Interviewer: The target is a bacterial DUF4189 domain-containing protein.

Target sequence: MIPYGTGTNQSVCGEDPGYQSPSTPPPPLVKWAERWGAIATYEPAGILGQAAGMTSKSDAINTAMSECQKRGGGSNCKLDIWYSNQCVAMVVSDKSYNTSTGMTTDLATQKGMKTCIASGDPNCHVYYTACSMPERIQ

Starting minibinder sequence: NRRRWARREIRRLGRANGLSDADIERVIRAVMAAMRVSKYRVFVPLELPDGRVVFTLIKGDELEMLVVSN

Backbone model:
């Protein structure tokens, strides 16, 4: 009935329902592979590390953190978000920033802009977007 | 309950994406089966008879749908 291992192993924002549940063994003829991304920052210095299109959650997180660290964030870098099978947007203002996800860049951006504008911060604008959408496996 | 919520959302988004009622029911069946495993993180790629793919994602209390052509 569900020919796709539509099972997903993965969680959102540090939550983890991230198991693949085989009601039977590795059957699923998974036609679509999940893809992962992450954002790490050191906000006081405006440093951003990112990863997109990675094949595992840990690779995405480690890549984003490493980039932030290498760009000068060092031990001050923190993970802002990890995501899968979606797009992400970072929206910044003169005072703060937020990250949001959605199935398209436009949706992620709309969510982020809505959050930023609702806060009353001046000069809300999109700083970074990326997508880590599923890839067909043949 | 979450299954009823998901069916409502899939119908709403399916209609907004121009899916037929038959295709919406196909998506519902696939998502309901996936929800037997996890109710709060669900990702279902479903290929329709006409070759399009419908991605359904449940993440927490949000459900999102994207329809793409092959």
């Amino acid at each position: 009935m569900i020919p796709y291992g539509t099972g997903t192993n993965q969680s959102v924002c540090g939550e983890d329902p991230g198991y693949q549940s085989p009601s039977t063994p590795p059957p699923p003829l998974v036609k679509w592979a999940e893809r992962w991304g992450a954002i790490a920052t050191y906000e006081p210095a405006g440093i951003l590390g990112q990863a997109a299109g990675m094949t595992s959650k840990s690779d995405a997180i480690n890549t984003a953190m490493s980039e932030c660290q290498k760009r000068g964030g060092g031990s001050n870098c923190k993970l802002d978000i990890w995501y899968s099978n979606q797009c992400v947007a970072m929206v910044v203002s003169d005072k703060s920033y937020n990250t949001s996800t959605g199935m398209t860049t436009d949706l992620a951006t709309q969510k982020g802009m809505k959050t930023c504008i609702a806060s009353g911060d001046p000069n809300c604008h999109v700083y970074y977007t990326a997508c880590s959408m599923p890839e067909r496996i043949q | 309950n979450r299954r009823r919520w998901a069916r409502r959302e899939i119908r709403r988004l399916g209609r907004a994406n121009g899916l037929s009622d038959a295709d919406i029911e196909r998506v519902i069946r696939a998502v309901m089966a996936a929800m037997r495993v996890s109710k709060y993180r669900v990702f279902v790629p479903l290929e329709l008879p006409d070759g399009r793919v419908v991605f359904t994602l449940i993440k927490g209390d949000e459900l999102e749908m994207l329809v793409v052509s092959n």

Designer: All structures and binding changes here come from a model's predictions of each variant's interface, not from measurements.

Interviewer: What do the binder edits V37I and E64R do?

Designer: They are predicted to be beneficial and are kept. On binder strand 3, Glu64 paired with target Lys111. Arg64 faces that like charge but hydrogen-bonds to target Gln86 and Thr101 in a shifted pose, which may compensate. Position 37, in helix 2, makes no lasting contact either way.

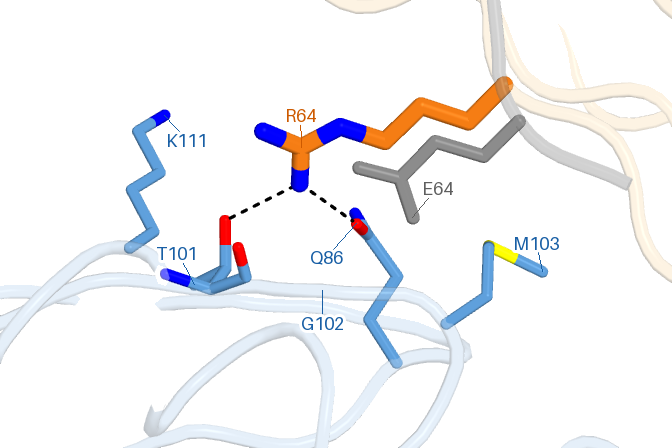
E64R, with the old side chain gray, the new one orange, and target residues including Gln86, Thr101 and Lys111 blue. Each close-up shows one of several predicted models, with close polar atoms joined by dashes; only those that persist from model to model count as bonds in the text.

Interviewer: What about adding L57T, R64D and V68R?

Designer: This candidate comes out ahead in the prediction and becomes the running best. The pose shifts, and on strand 2, Thr57 hydrogen-bonds to target Gln86, where leucine only packed. Asp64 also bonds to Gln86 and removes the positive charge beside target Lys111. Arg68 reaches target Trp32, which valine did not. Any of these could contribute.

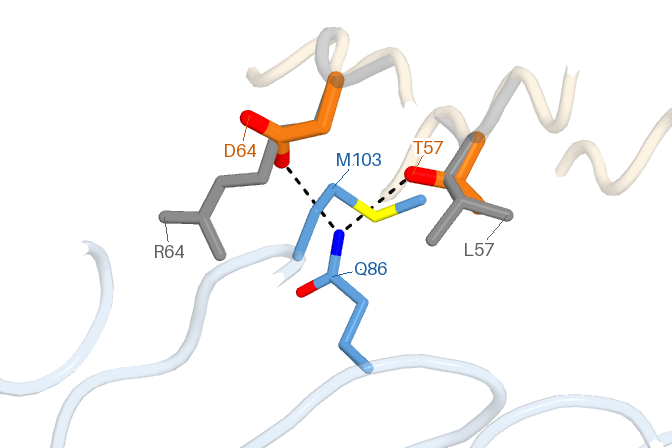
R64D and L57T near target Gln86 and Met103, with the old binder laid onto the new pose.

Interviewer: How do A33Q, E47K and L66R fare?

Designer: They are predicted to be severely damaging, and no reliable complex emerges. Binder Leu66 rested against target Met103, so a charge may be unwelcome there, though the other edits could also matter.

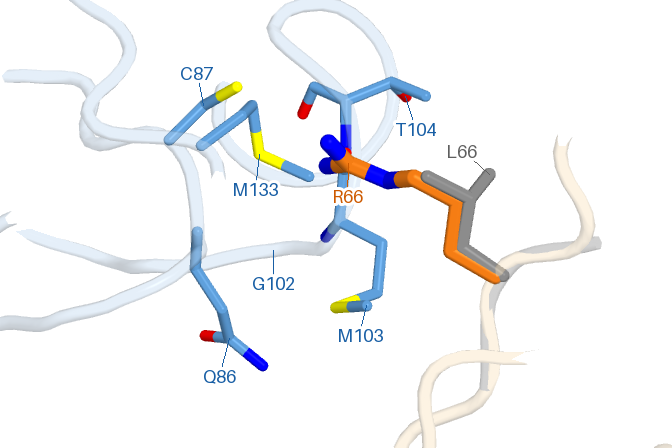
L66R laid onto the earlier pose, near target Gln86, Met103 and Met133.

Interviewer: And A34V, E47D and L66K?

Designer: They underperform badly in silico, again without a trustworthy pose. Binder position 47 stays acidic this time, which strengthens the suspicion about charge at 66 without proving it.

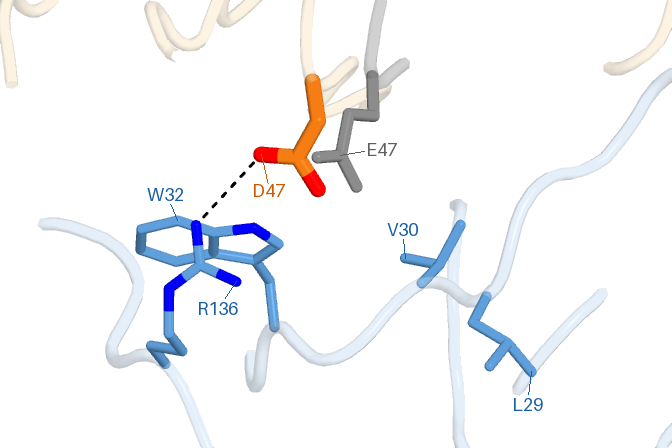
E47D near target Val30, Trp32 and Arg136.

Interviewer: What happens with D23E, I37E and K59E?

Designer: The candidate falls far behind in the prediction, with its placement uncertain. Binder Lys59 lay against target Trp82 and hydrogen-bonded to its backbone. Glutamate cannot donate such a bond, a possible cause alongside the two helix edits.

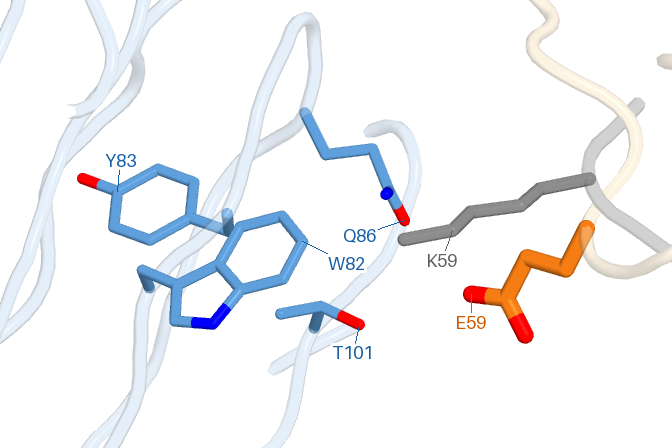
K59E near target Trp82, Tyr83 and Gln86.

Interviewer: What about D23E with T56V?

Designer: That pair outperforms the running best in silico and carries forward. Neither position, in helix 2 or strand 2, has a steady target contact before or after. The pose shifts, however, and binder Glu47 gains a hydrogen bond to target Trp32 and a salt bridge to target Arg136. Valine suits strands, so the benefit may be indirect.

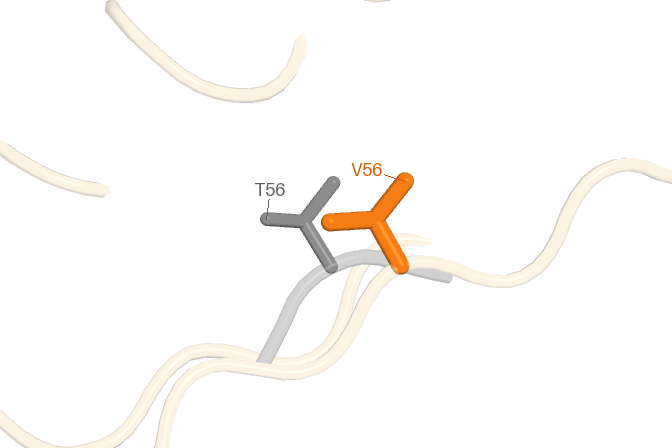
T56V, with no target residue close enough to draw.

Interviewer: How about P45I and N70Q?

Designer: They are predicted to be strongly deleterious. On strand 1, Ile45 keeps proline's contact with target Trp32 and adds target Pro134, while Gln70 gives up a marginal contact. But the binder moves, and its Arg41 loses target Glu34, Trp36 and Trp82, perhaps outweighing the added packing.

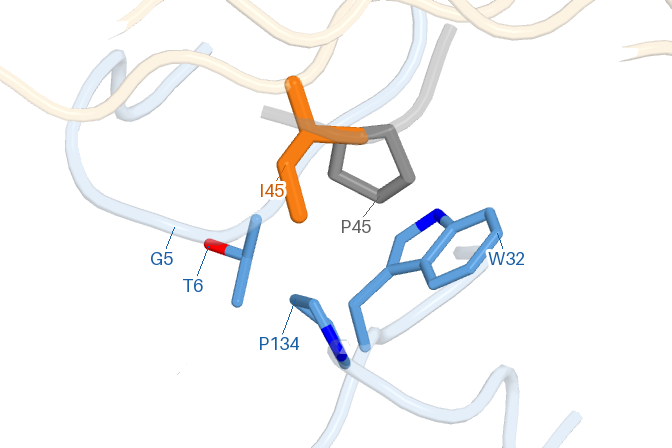
P45I near target Trp32 and Pro134.

Interviewer: What do R41S and D64E do?

Designer: They come out far behind in the prediction. Binder Arg41 formed a salt bridge with target Glu34, bonded to Ser84 and lay against Trp36 and Trp82; the short serine holds none of these. Glu64 trades its bond to target Gln86 for links to the target's Lys111 and Met103 backbone, apparently too little compensation.

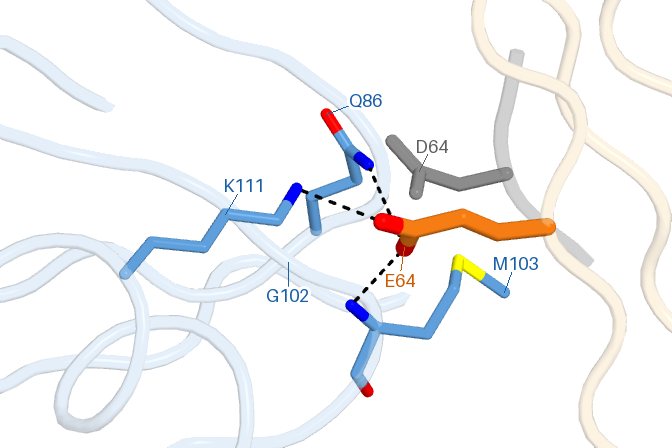
D64E near target Gln86, Met103 and Lys111.

Interviewer: And K59Y with M65W?

Designer: The pair underperforms heavily in silico. Tyr59 still leans on target Trp82 but lacks lysine's backbone bond, and Trp65, like methionine, only grazes target Met103. The pose shifts and separates binder Glu62 from target Lys111, so lost polar contacts may be responsible.

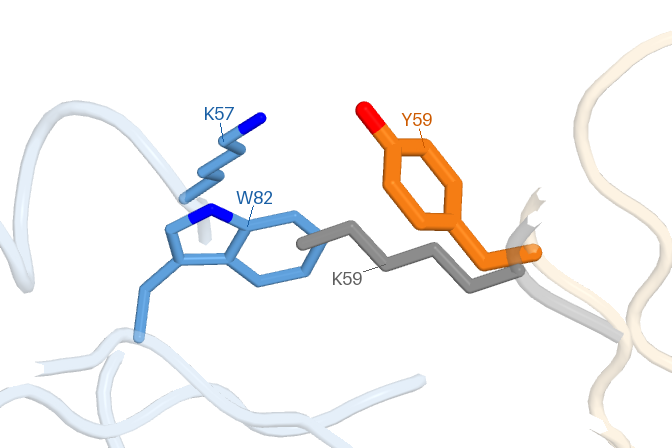
K59Y near target Lys57 and Trp82, with the old binder laid onto the new pose.

Interviewer: What comes of R36H and L66W?

Designer: They are predicted to be very damaging. Position 36 stays off the interface, while Trp66 extends beyond target Met103 to Met133 and Pro134. Its bulk may displace the binder, whose Arg41 loses target Trp82 and Ser84 and whose Thr57 leaves Met103.

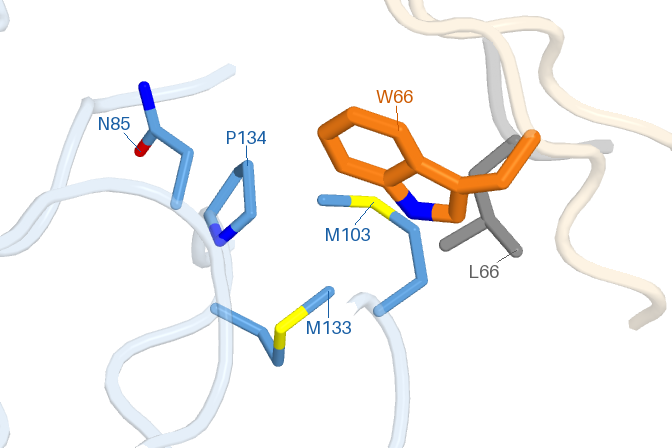
L66W near target Met103, Met133 and Pro134, with the old binder laid onto the new pose.

Interviewer: How do I37L, D64E and R68Q compare?

Designer: They trail far behind in the prediction. Glu64 keeps its bond to target Gln86 and adds a salt bridge to target Lys111, and Leu37 stays out of contact. Gln68 loses arginine's packing against target Trp32, although the contacts hardly explain so large a drop.

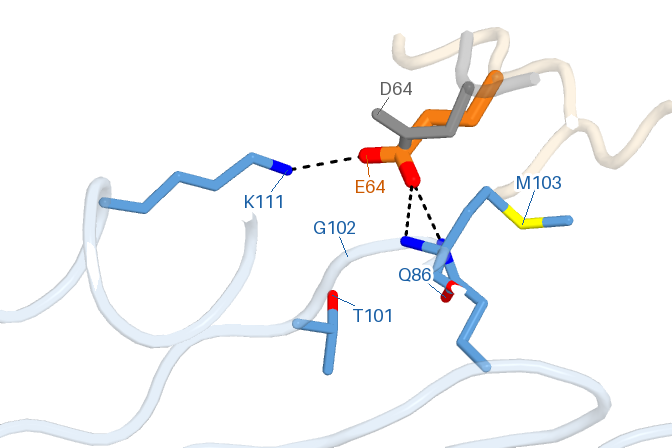
D64E near target Gln86, Thr101, Met103 and Lys111.

Interviewer: What about A33P and E62Q?

Designer: The prediction is sharply deleterious. Neutral Gln62 cannot keep the salt bridge to target Lys111, and binder Arg68 also leaves target Trp32. Pro33 makes no contact but could disturb helix 2, so the blame may be shared.

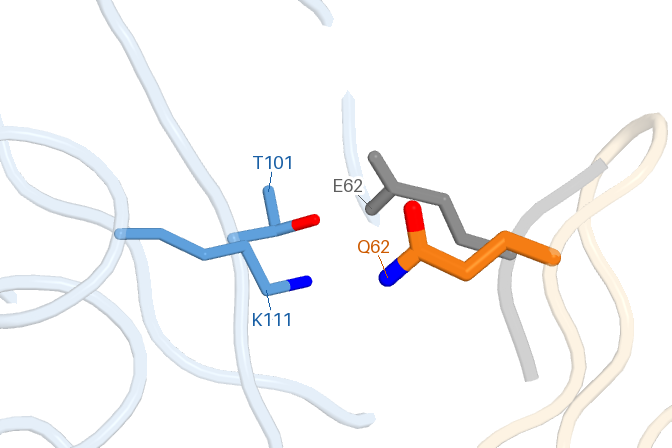
E62Q near target Thr101 and Lys111.

Interviewer: And K59E with R68K?

Designer: This candidate underperforms in silico. Glu59 loses the backbone bond and only brushes target Trp82. Lys68 keeps the positive charge but not the contact with target Trp32, suggesting that arginine's broad, flat tip suits that ring.

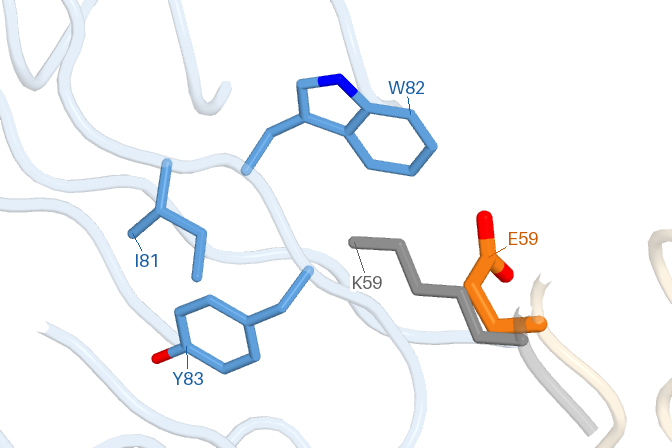
K59E near target Ile81, Trp82 and Tyr83.

Interviewer: What follows from R36E and L66F?

Designer: They are predicted to be highly damaging. Glu36 stays clear of the target, and Phe66 adds target Met133 to its Met103 contact. As with tryptophan, the pose shifts and binder Arg41 and Thr57 lose contacts, suggesting that a ring at 66 fits at a cost elsewhere.

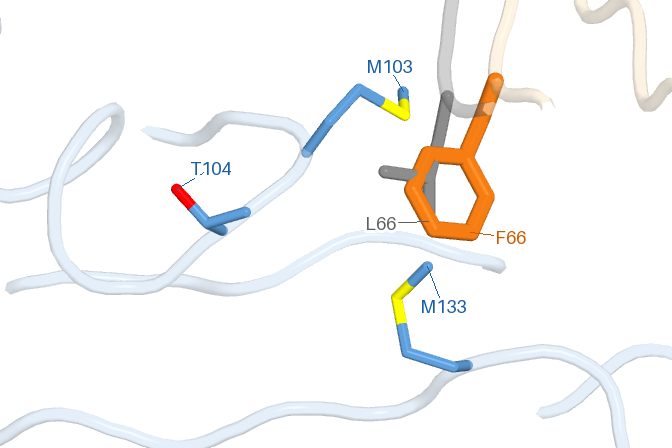
L66F near target Met103, Thr104 and Met133.

Interviewer: How do K59D and D64N fare?

Designer: They come out far behind in the prediction. Asp59 bonds to target Gln86 instead of Trp82, while Asn64 loses aspartate's bond to Gln86. Binder Arg41 also leaves Trp82, so abandoning that ring may be part of the penalty.

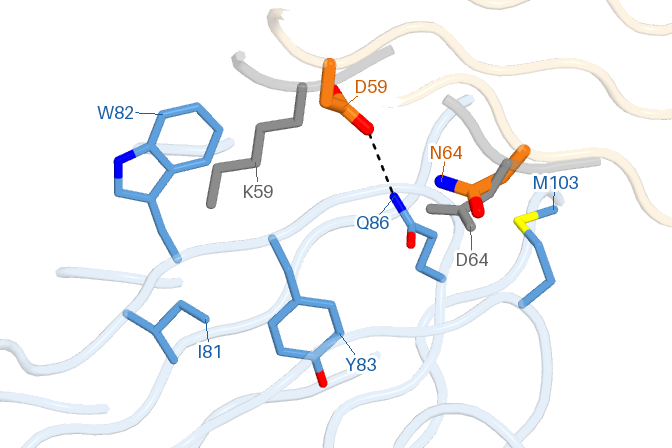
K59D and D64N near target Trp82, Gln86 and Met103.

Interviewer: What about R41Y, F43M and D64N?

Designer: They underperform severely in silico, with no dependable complex to inspect. Binder Phe43 sat against target Trp32, Glu34, Asn85 and Pro134. Replacing it along with Arg41 and Asp64 plausibly removes too much support at once.

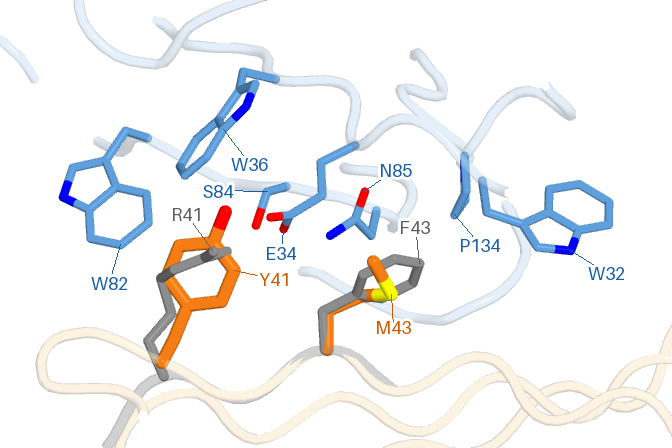
R41Y and F43M laid onto the earlier pose, near target Trp32, Glu34, Trp82 and Pro134.

Interviewer: And A33E with N70D?

Designer: They are predicted to be neutral, so the running best stands. Binder position 33 remains out of contact, and terminal Asn70 had only skimmed target Arg136, so Asp70 probably has little to lose.

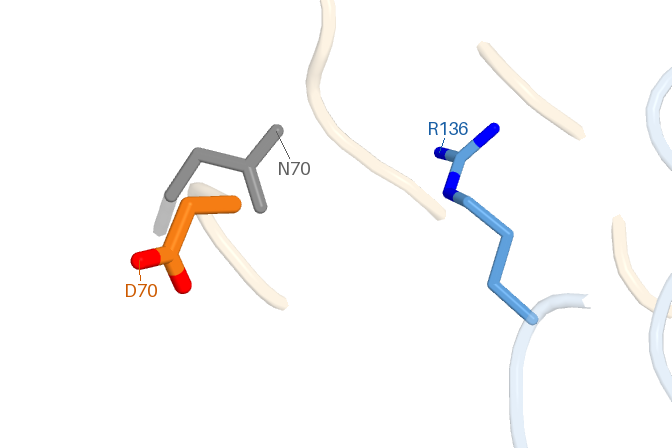
N70D near target Arg136.

Interviewer: Which design is best overall?

Designer: The candidate that added D23E and T56V, which also carries V37I, L57T, E64D and V68R relative to the start. It comes out far ahead of the starting design in the prediction, with a confidently modelled interface.

Final sequence: NRRRWARREIRRLGRANGLSDAEIERVIRAVMAAMRISKYRVFVPLELPDGRVVFVTIKGDELDMLVRSN

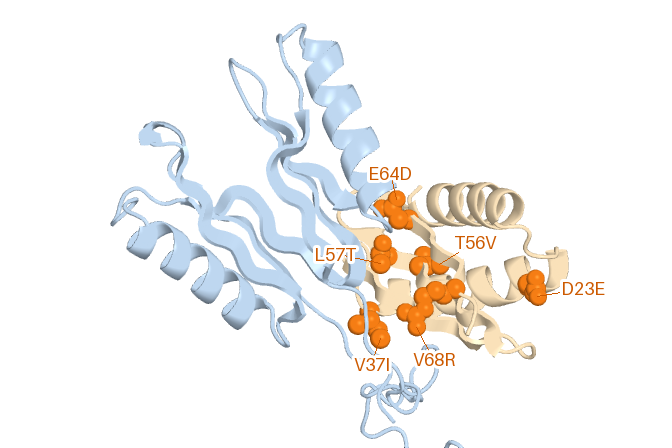
The final complex, with the target pale blue, the binder pale orange and side chains that differ from the start as orange spheres.

Interviewer: What does this target want from a binder?

Designer: The predictions favor three strands that cover its exposed tryptophans and Met103, supported by polar contacts. Binder Phe43, Pro45, Val53, Phe55 and Arg68 gather around target Trp32. The binder's long, positive Arg41 and Lys59 hold target Trp82, with Arg41 also pairing with target Glu34. Small, polar Thr57 and Asp64 on the binder bond to target Gln86 and join binder Leu66 against Met103. Acidic binder Glu47 and Glu62 meet target Arg136 and Lys111, respectively.

The predictions disfavor positive or aromatic side chains at binder position 66, acids or tyrosine at 59, glutamate in place of Asp64, and replacing Arg41, Pro45, Glu62 or Arg68. Because edits came in groups, these preferences are inferences. Extra local packing repeatedly accompanies worse predicted binding when established contacts slip elsewhere.